# Mutating a minibinder against a prolyl 4-hydroxylase domain-containing protein

The target is a prolyl 4-hydroxylase alpha subunit Fe(2+) 2OG dioxygenase domain-containing protein from Alphaproteobacteria.

Target sequence: MQCCHLDYLEQWDLLKSFYPRLHIGPFNLRRYDTGGHFGAVHSERTSLNVLHRVLAWMTYLNDVPEGGETEFPLFRLKVKPEKGKTLIWPAEWTHAHRGSIVKKGPKYITTGWLHLPDDI

Starting binder sequence: SEKERILRRQADRLVDGMEDWFEELIDDPEEAEDIKENVKDVLYSLLLHLEEGVDDIEYIEAEAEEEVNRMIKERTFRVTIERR

Predicted structure:
Amino acid sequence: MQCCHLDYLEQWDLLKSFYPRLHIGPFNLRRYDTGGHFGAVHSERTSLNVLHRVLAWMTYLNDVPEGGETEFPLFRLKVKPEKGKTLIWPAEWTHAHRGSIVKKGPKYITTGWLHLPDDI
Amino acid sequence: SEKERILRRQADRLVDGMEDWFEELIDDPEEAEDIKENVKDVLYSLLLHLEEGVDDIEYIEAEAEEEVNRMIKERTFRVTIERR
């Protein structure tokens, strides 16, 4: 998995010690044409209904020549869309993020969570 | 390895069951096939990551099959198109 590499991998063993079983939850396939974006800064764990989300992940499915970055304002981080690049981050308000406007589309991404097991 | 083959098979099974979704999202068939293969790679990598450090092949196969069956049953894949 090519993701936000070294920090995540170093933390994975500790994470597994607390959450030995995570499930891949619902995931999305999204297309943004030129001028499109998910512009609101948001966080994944904002209510009791989504408290089970532990991690979020995103993979860029194509190169986007201009625009379409993923921004994490609290870290002053912008990640360029590059085909095959995967981001994994904690589902916490500290990692609130948004998408920049796609200037030369399309942008294809897949996104989802790793969450606590469903008791259902 | 056996673990890798099992997990790859399950990722493929999930995505192959969602072919209509890729056709809906992506107009060009060649691009749709390329993106479908990338999604398979993503799901395989996530499954493999979740089984990191686990060596019991029968356990791995049962867990991965159960996970993918649940995802298929619950229709947990969604497609969103945002235009300007």

All structures and effects on binding described here are computer predictions, not measurements.

## Candidate 1: E31I/I35E/M71S

E31I/I35E/M71S is expected to reduce affinity relative to the starting design. In the binder's second helix, I35 lies against target L61 and Y108, whereas E35 keeps only L61, and I31 loses the glutamate's marginal contact with Y108. In a binder loop, S71 gives up the methionine's contacts with target I24 and F27. The binder repositions and gains backbone hydrogen bonds to target D33, T34 and H37, but these apparently cannot offset the lost nonpolar contact.

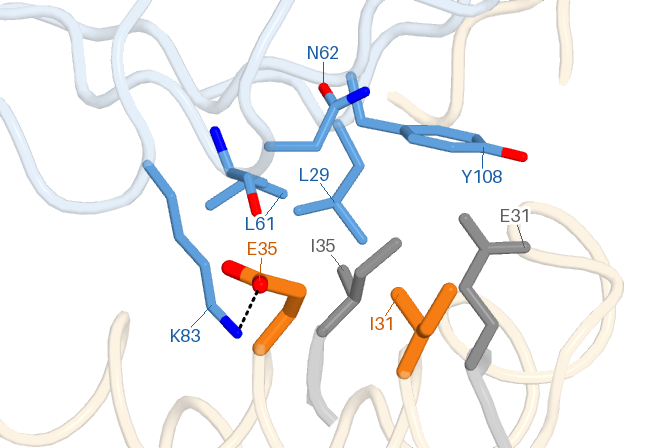
Binder mutations I35E and E31I near target L29, L61 and Y108, with old side chains in gray, new ones in orange and target residues in blue. Each close-up shows one of several predicted models, with close polar atoms joined by dashes; only those that persist from model to model count as bonds in the text.

## Candidate 2: H49I

H49I leaves predicted affinity about the same and is not retained. Near the end of the second helix, H49 touches target M1, Y8 and W12 and hydrogen-bonds to Y8. Isoleucine keeps only the W12 contact, suggesting that the polar interaction is dispensable.

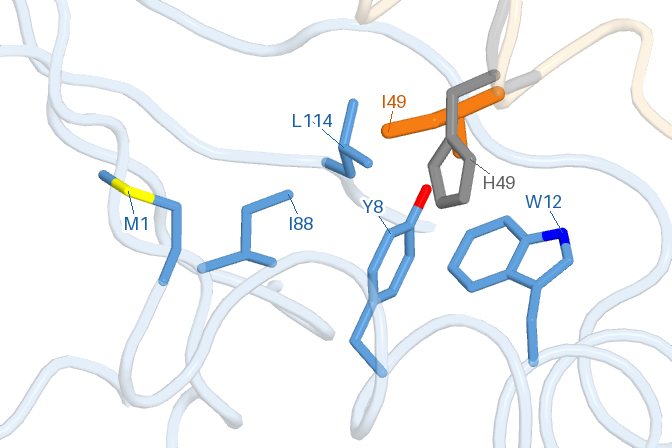
H49I beside target M1, Y8 and W12.

## Candidate 3: M71L

With M71L, the modelled interaction gets much weaker. The methionine rests against target I24 and F27, but the leucine variant cannot be placed reliably on the target. Leucine is also hydrophobic, so its branched, less flexible shape may matter, although there are no dependable contacts to confirm this.

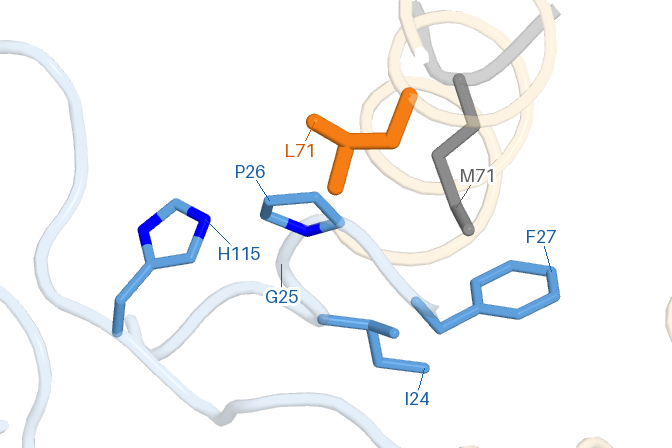
M71L near target I24, P26 and F27.

## Candidate 4: L25Q/I35M/Y59H

L25Q/I35M/Y59H scores far below the starting design, and its binding position is uncertain. L25, in the binder's first helix, normally contacts target L29, R31 and Y108, while I35 covers target L61 and Y108. Binder loop residue Y59 only grazes target R21. A polar glutamine may suit the largely nonpolar surroundings of position 25 poorly, but the three effects cannot be separated.

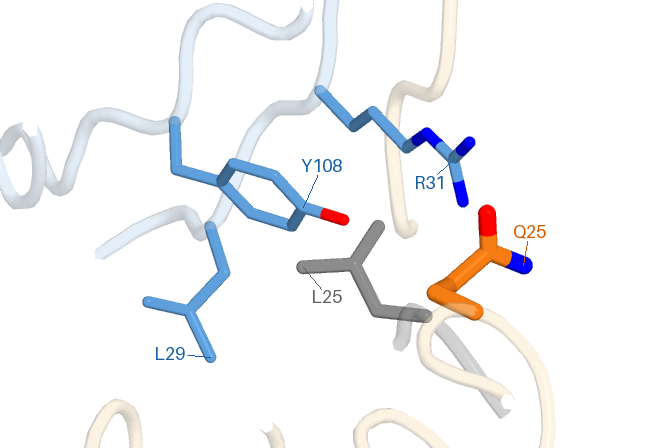
L25Q beside target L29, R31 and Y108.

## Candidate 5: M18Y/D34Y/E52M

Predicted affinity decreases with M18Y/D34Y/E52M. In the first helix, Y18 loses the methionine's contact with target F27. Binder Y34 still touches target K83 but cannot form the aspartate's salt bridge, and loop residue M52 replaces a hydrogen bond to target W12 with nonpolar contact. The salt bridge from binder D27 to target R31 also disappears. Together these losses probably outweigh new contacts elsewhere with target F27 and Y108.

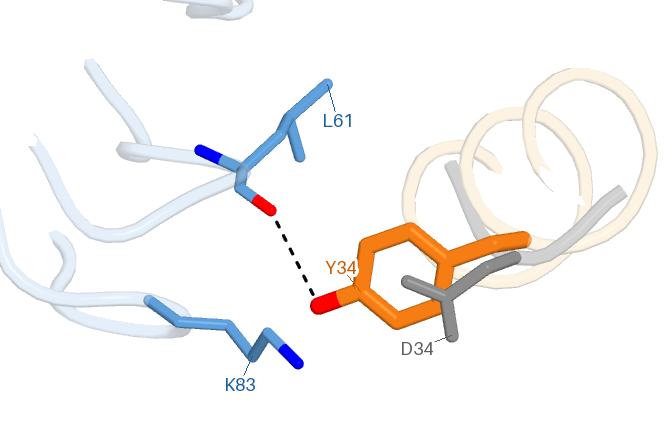
D34Y next to target L61 and K83.

## Candidate 6: L25W/E31Y/S45L

L25W/E31Y/S45L is expected to be a much weaker binder. Y31 reaches target P106 and Y108, but W25 keeps none of the leucine's contacts, and L45 loses the serine's contact with target M1. The binder moves, separating its M18, F22 and I26 from target F27, L29 and Y108, respectively. Tryptophan may be too bulky to let the first helix settle, though it is not tested alone.

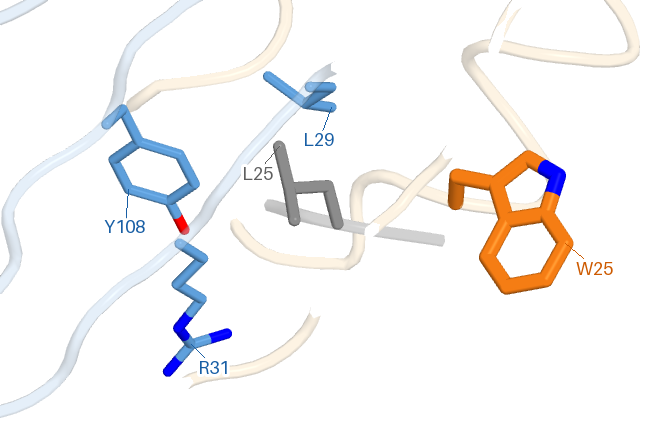
L25W with target L29, R31 and Y108.

## Candidate 7: R83Q

R83Q is expected to reduce affinity sharply, and no trustworthy complex emerges. In the binder's C-terminal strand, R83 forms a salt bridge with target D33, despite lying near the positively charged target R31. Neutral glutamine removes both the attraction and the repulsion. The result suggests that the salt bridge helps hold the strand in this arrangement.

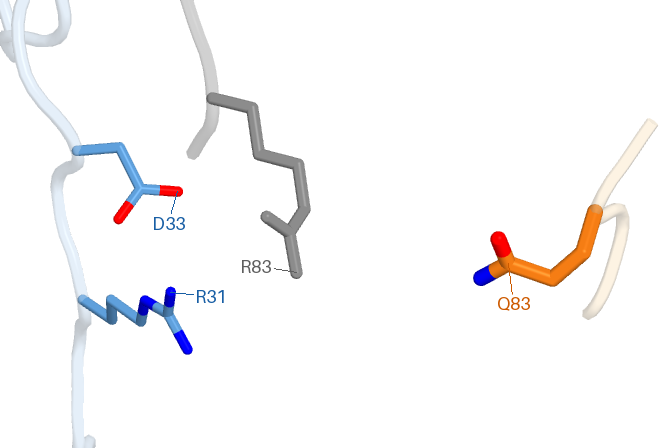
R83Q near target R31 and D33, with the variant superimposed on the earlier design's pose.

## Candidate 8: T80W/E82L/R83H

The modelled interaction again gets much weaker with T80W/E82L/R83H, leaving the binder's placement unresolved. In the starting design, T80 pairs through its backbone with target L29 and R31, and E82 with target R31 and D33. Larger or more hydrophobic side chains could disturb this pairing. However, losing R83 is already very costly alone, so the other two mutations need not be responsible.

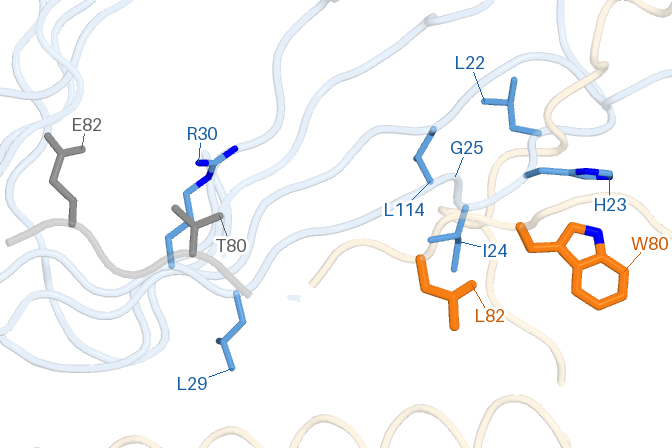
T80W and E82L with target residues including I24, L29 and R30, the variant overlaid on the earlier design's pose.

## Candidate 9: I26M/E31F/R84T

I26M/E31F/R84T scores below the starting design. Binder F31 now lies against target Y108, but loop residue M26 loses the isoleucine's contact with that ring. At the binder's C terminus, R84 touches target T34 and G35 and hydrogen-bonds to the T34 backbone, whereas the shorter threonine only brushes nearby residues. The first helix also loses contacts through M18 and L25, which may contribute.

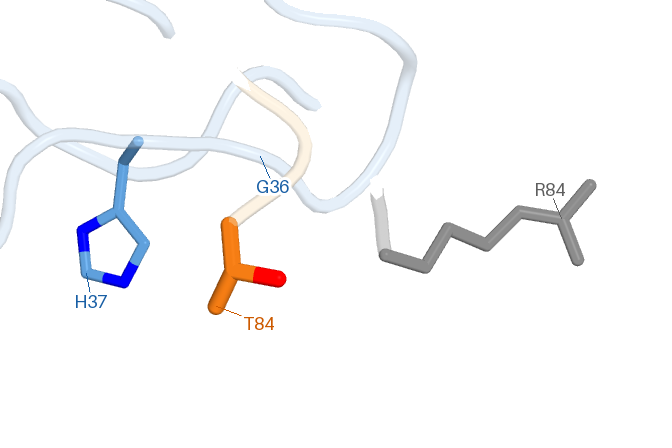
R84T near target G36 and H37, with the old binder superimposed on the new pose.

## Candidate 10: N38I/H49I/L50F

N38I/H49I/L50F is expected to enhance affinity and becomes the best design so far. All three mutations lie in the second helix. Where N38 only skims target L61 and K83, isoleucine sits against both. I49 trades the histidine's contacts for a backbone hydrogen bond to target K16, a residue previously bonded by binder L50. F50 retains the leucine's contacts with target L22 and L114 and exchanges I24 for L55.

Better hydrophobic filling plausibly explains the gain, even though binder T76 and R78 lose their backbone bonds to target F27. H49I makes little difference alone, which points to N38I, L50F or the combination.

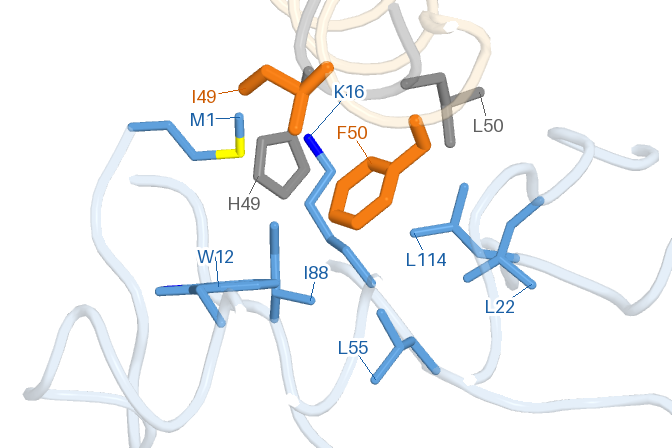
L50F and H49I among target W12, K16, L22, L55 and L114.

## Candidate 11: I57P

I57P scores about level with the best design so far and is not carried forward. Neither side chain at this binder loop position makes lasting contact with the target. Binder F50 leaves target L114 and picks up P20 and R21, an exchange that appears to be roughly even.

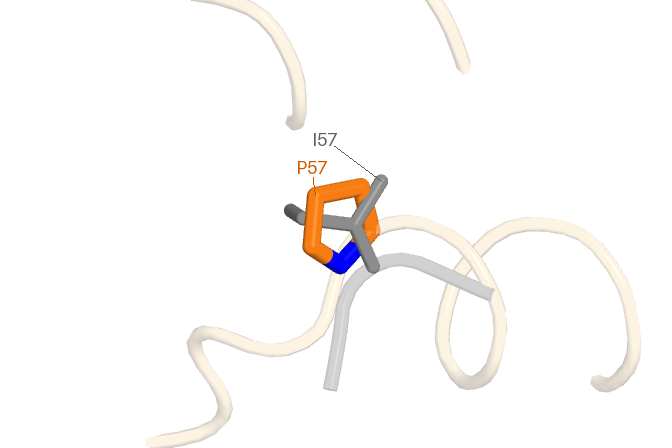
I57P, with the old binder overlaid on the new pose and no target residue close enough to draw.

## Candidate 12: E51G

Predicted affinity increases with E51G, which joins the three retained mutations in the best design so far. In the loop after the second helix, E51 lies against target R21, whereas glycine makes only glancing contact with target P20, R21 and L22. Direct contacts therefore do not explain the gain.

Instead, the binder repositions and its C-terminal strand changes register, pairing with the target through different residues. Binder T80 releases target R31, while binder I72 and K73 form backbone hydrogen bonds with target H37 and D33, respectively. Binder L25 and M71 also leave target Y108 and F27. Glycine's backbone freedom may permit this fit. The same new bonds appear in candidate 1, however, so they are not sufficient by themselves.

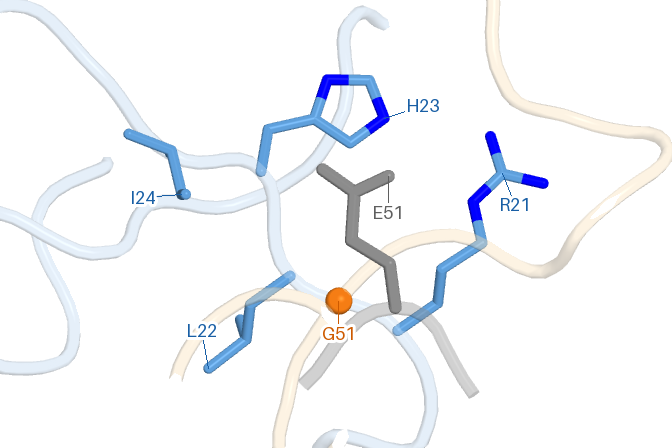
E51G alongside target R21, L22, H23 and I24.

## Candidate 13: T76S

T76S is expected to be a weaker binder than the best design so far. In the new register, T76 contacts target N28 and R30 and hydrogen-bonds to R30. Serine instead touches target P26 and pairs with the F27 backbone, as T76 does in the starting design, and the backbone bonds from binder I72 and K73 vanish. Threonine's extra methyl group and preference for strands may help maintain the newer pairing.

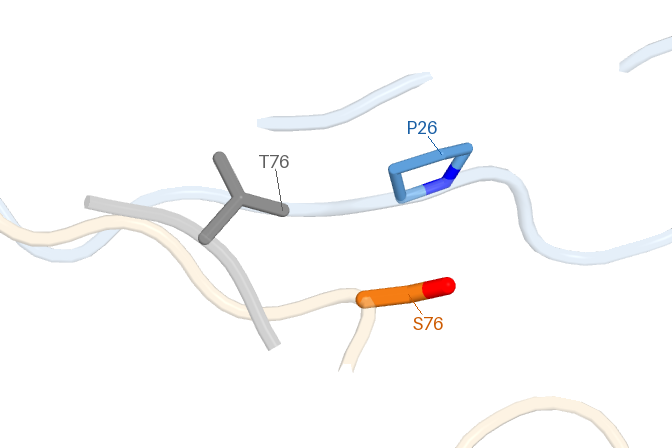
T76S near target P26, with the old binder superimposed on the new pose.

## Candidate 14: M71L

Applied to the best design so far, M71L makes the modelled interaction weaker. M71 no longer has a persistent partner on the target, whereas L71 contacts target I24 and F27. The binder moves, losing the backbone bonds from I72 and K73 and the contact between its F50 and target I88. The local gain seems to come at the expense of the overall fit.

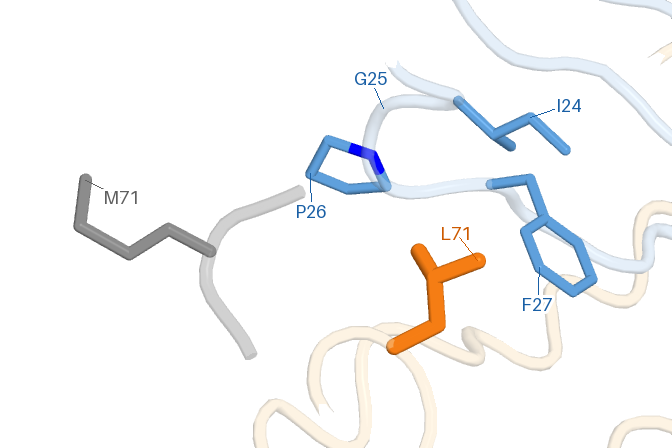
M71L near target I24 and F27, with the old binder overlaid on the new pose.

## Candidate 15: W21Y/E52A/T76S

W21Y/E52A/T76S scores below the best design so far. Position 21, in the first helix, stays clear of the target with either ring. Binder A52 loses the glutamate's contact with target H23 and only grazes P20. S76 again moves to target P26 and F27, and the backbone bonds from binder I72 and K73 break. T76S alone produces this pattern and could account for the result.

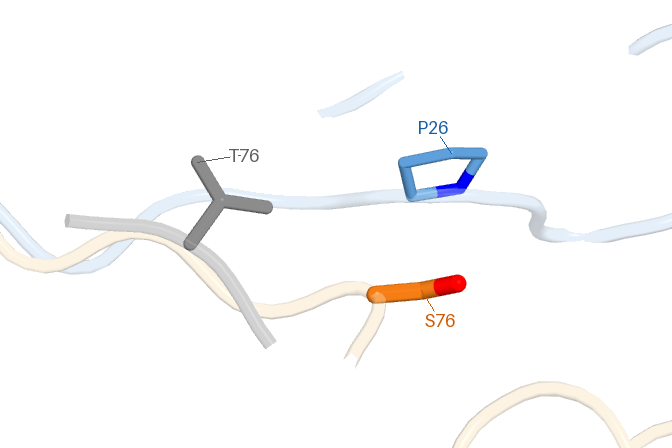
T76S beside target P26, with the old binder placed on the new pose.

## Candidate 16: V68A

V68A is expected to reduce affinity relative to the best design so far. Neither residue at this position in the binder's first strand holds a contact with the target, so the interface offers no explanation. Valine may support the binder's own structure better than alanine.

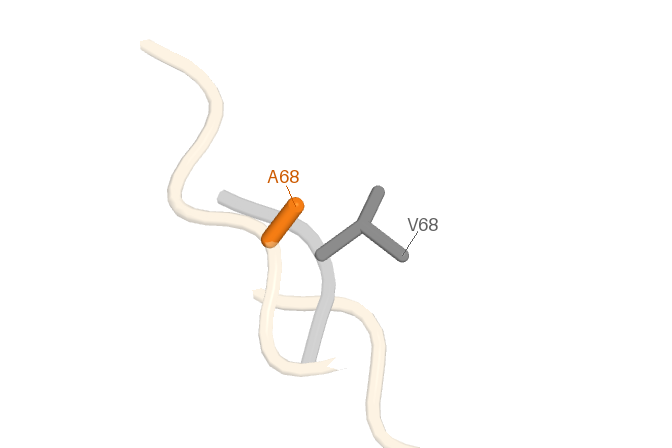
V68A, with no target residue near enough to show.

## The resulting design

The best design overall is candidate 12, carrying N38I/H49I/L50F/E51G. Its interface is modelled with confidence, and its predicted affinity is far above that of the starting design.

Final binder sequence: SEKERILRRQADRLVDGMEDWFEELIDDPEEAEDIKEIVKDVLYSLLLIFGEGVDDIEYIEAEAEEEVNRMIKERTFRVTIERR

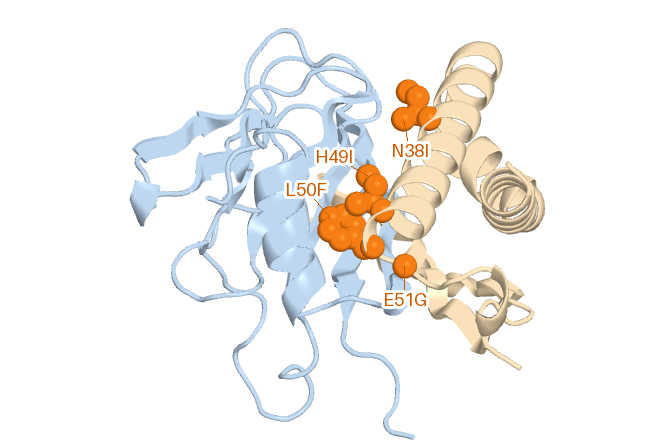
The final complex, with the target in pale blue, the binder in pale orange and side chains that differ from the start as orange spheres.

## What the predictions favor for this target

The predictions favor broad hydrophobic coverage from two binder helices. M18, F22 and L25 cover target F27, L29 and R31, while I26, I35, I38 and V39 cover target Y108 and L61. Binder V42, L43, L46 and L47 extend this surface across target W57, T59, F27 and I24. An aromatic ring at binder position 50 fits among target W12, L22, L55, I88 and L114. Acidic side chains at binder positions 27, 34, 56 and 74 complement target R31, K83, R21 and R30, respectively.

They also favor a strand paired along the target's backbone, with binder K73, R75, F77 and V79 bonded to target D33, R31, L29 and F27. Glycine at binder position 51, threonine at 76 and methionine at 71 each appear to support this arrangement, and valine is preferred to alanine at 68. Arginine is favored at binder position 83, although that evidence comes from the starting register. In the final design it contacts target H23 and I24 instead of D33.

The changes to avoid are those that pull the first helix away from the target, remove salt bridges or gain a local contact while undoing the final strand pairing. Polar or much larger side chains at binder positions 18, 25 and 35 also look unfavorable, though they are tested only alongside other mutations.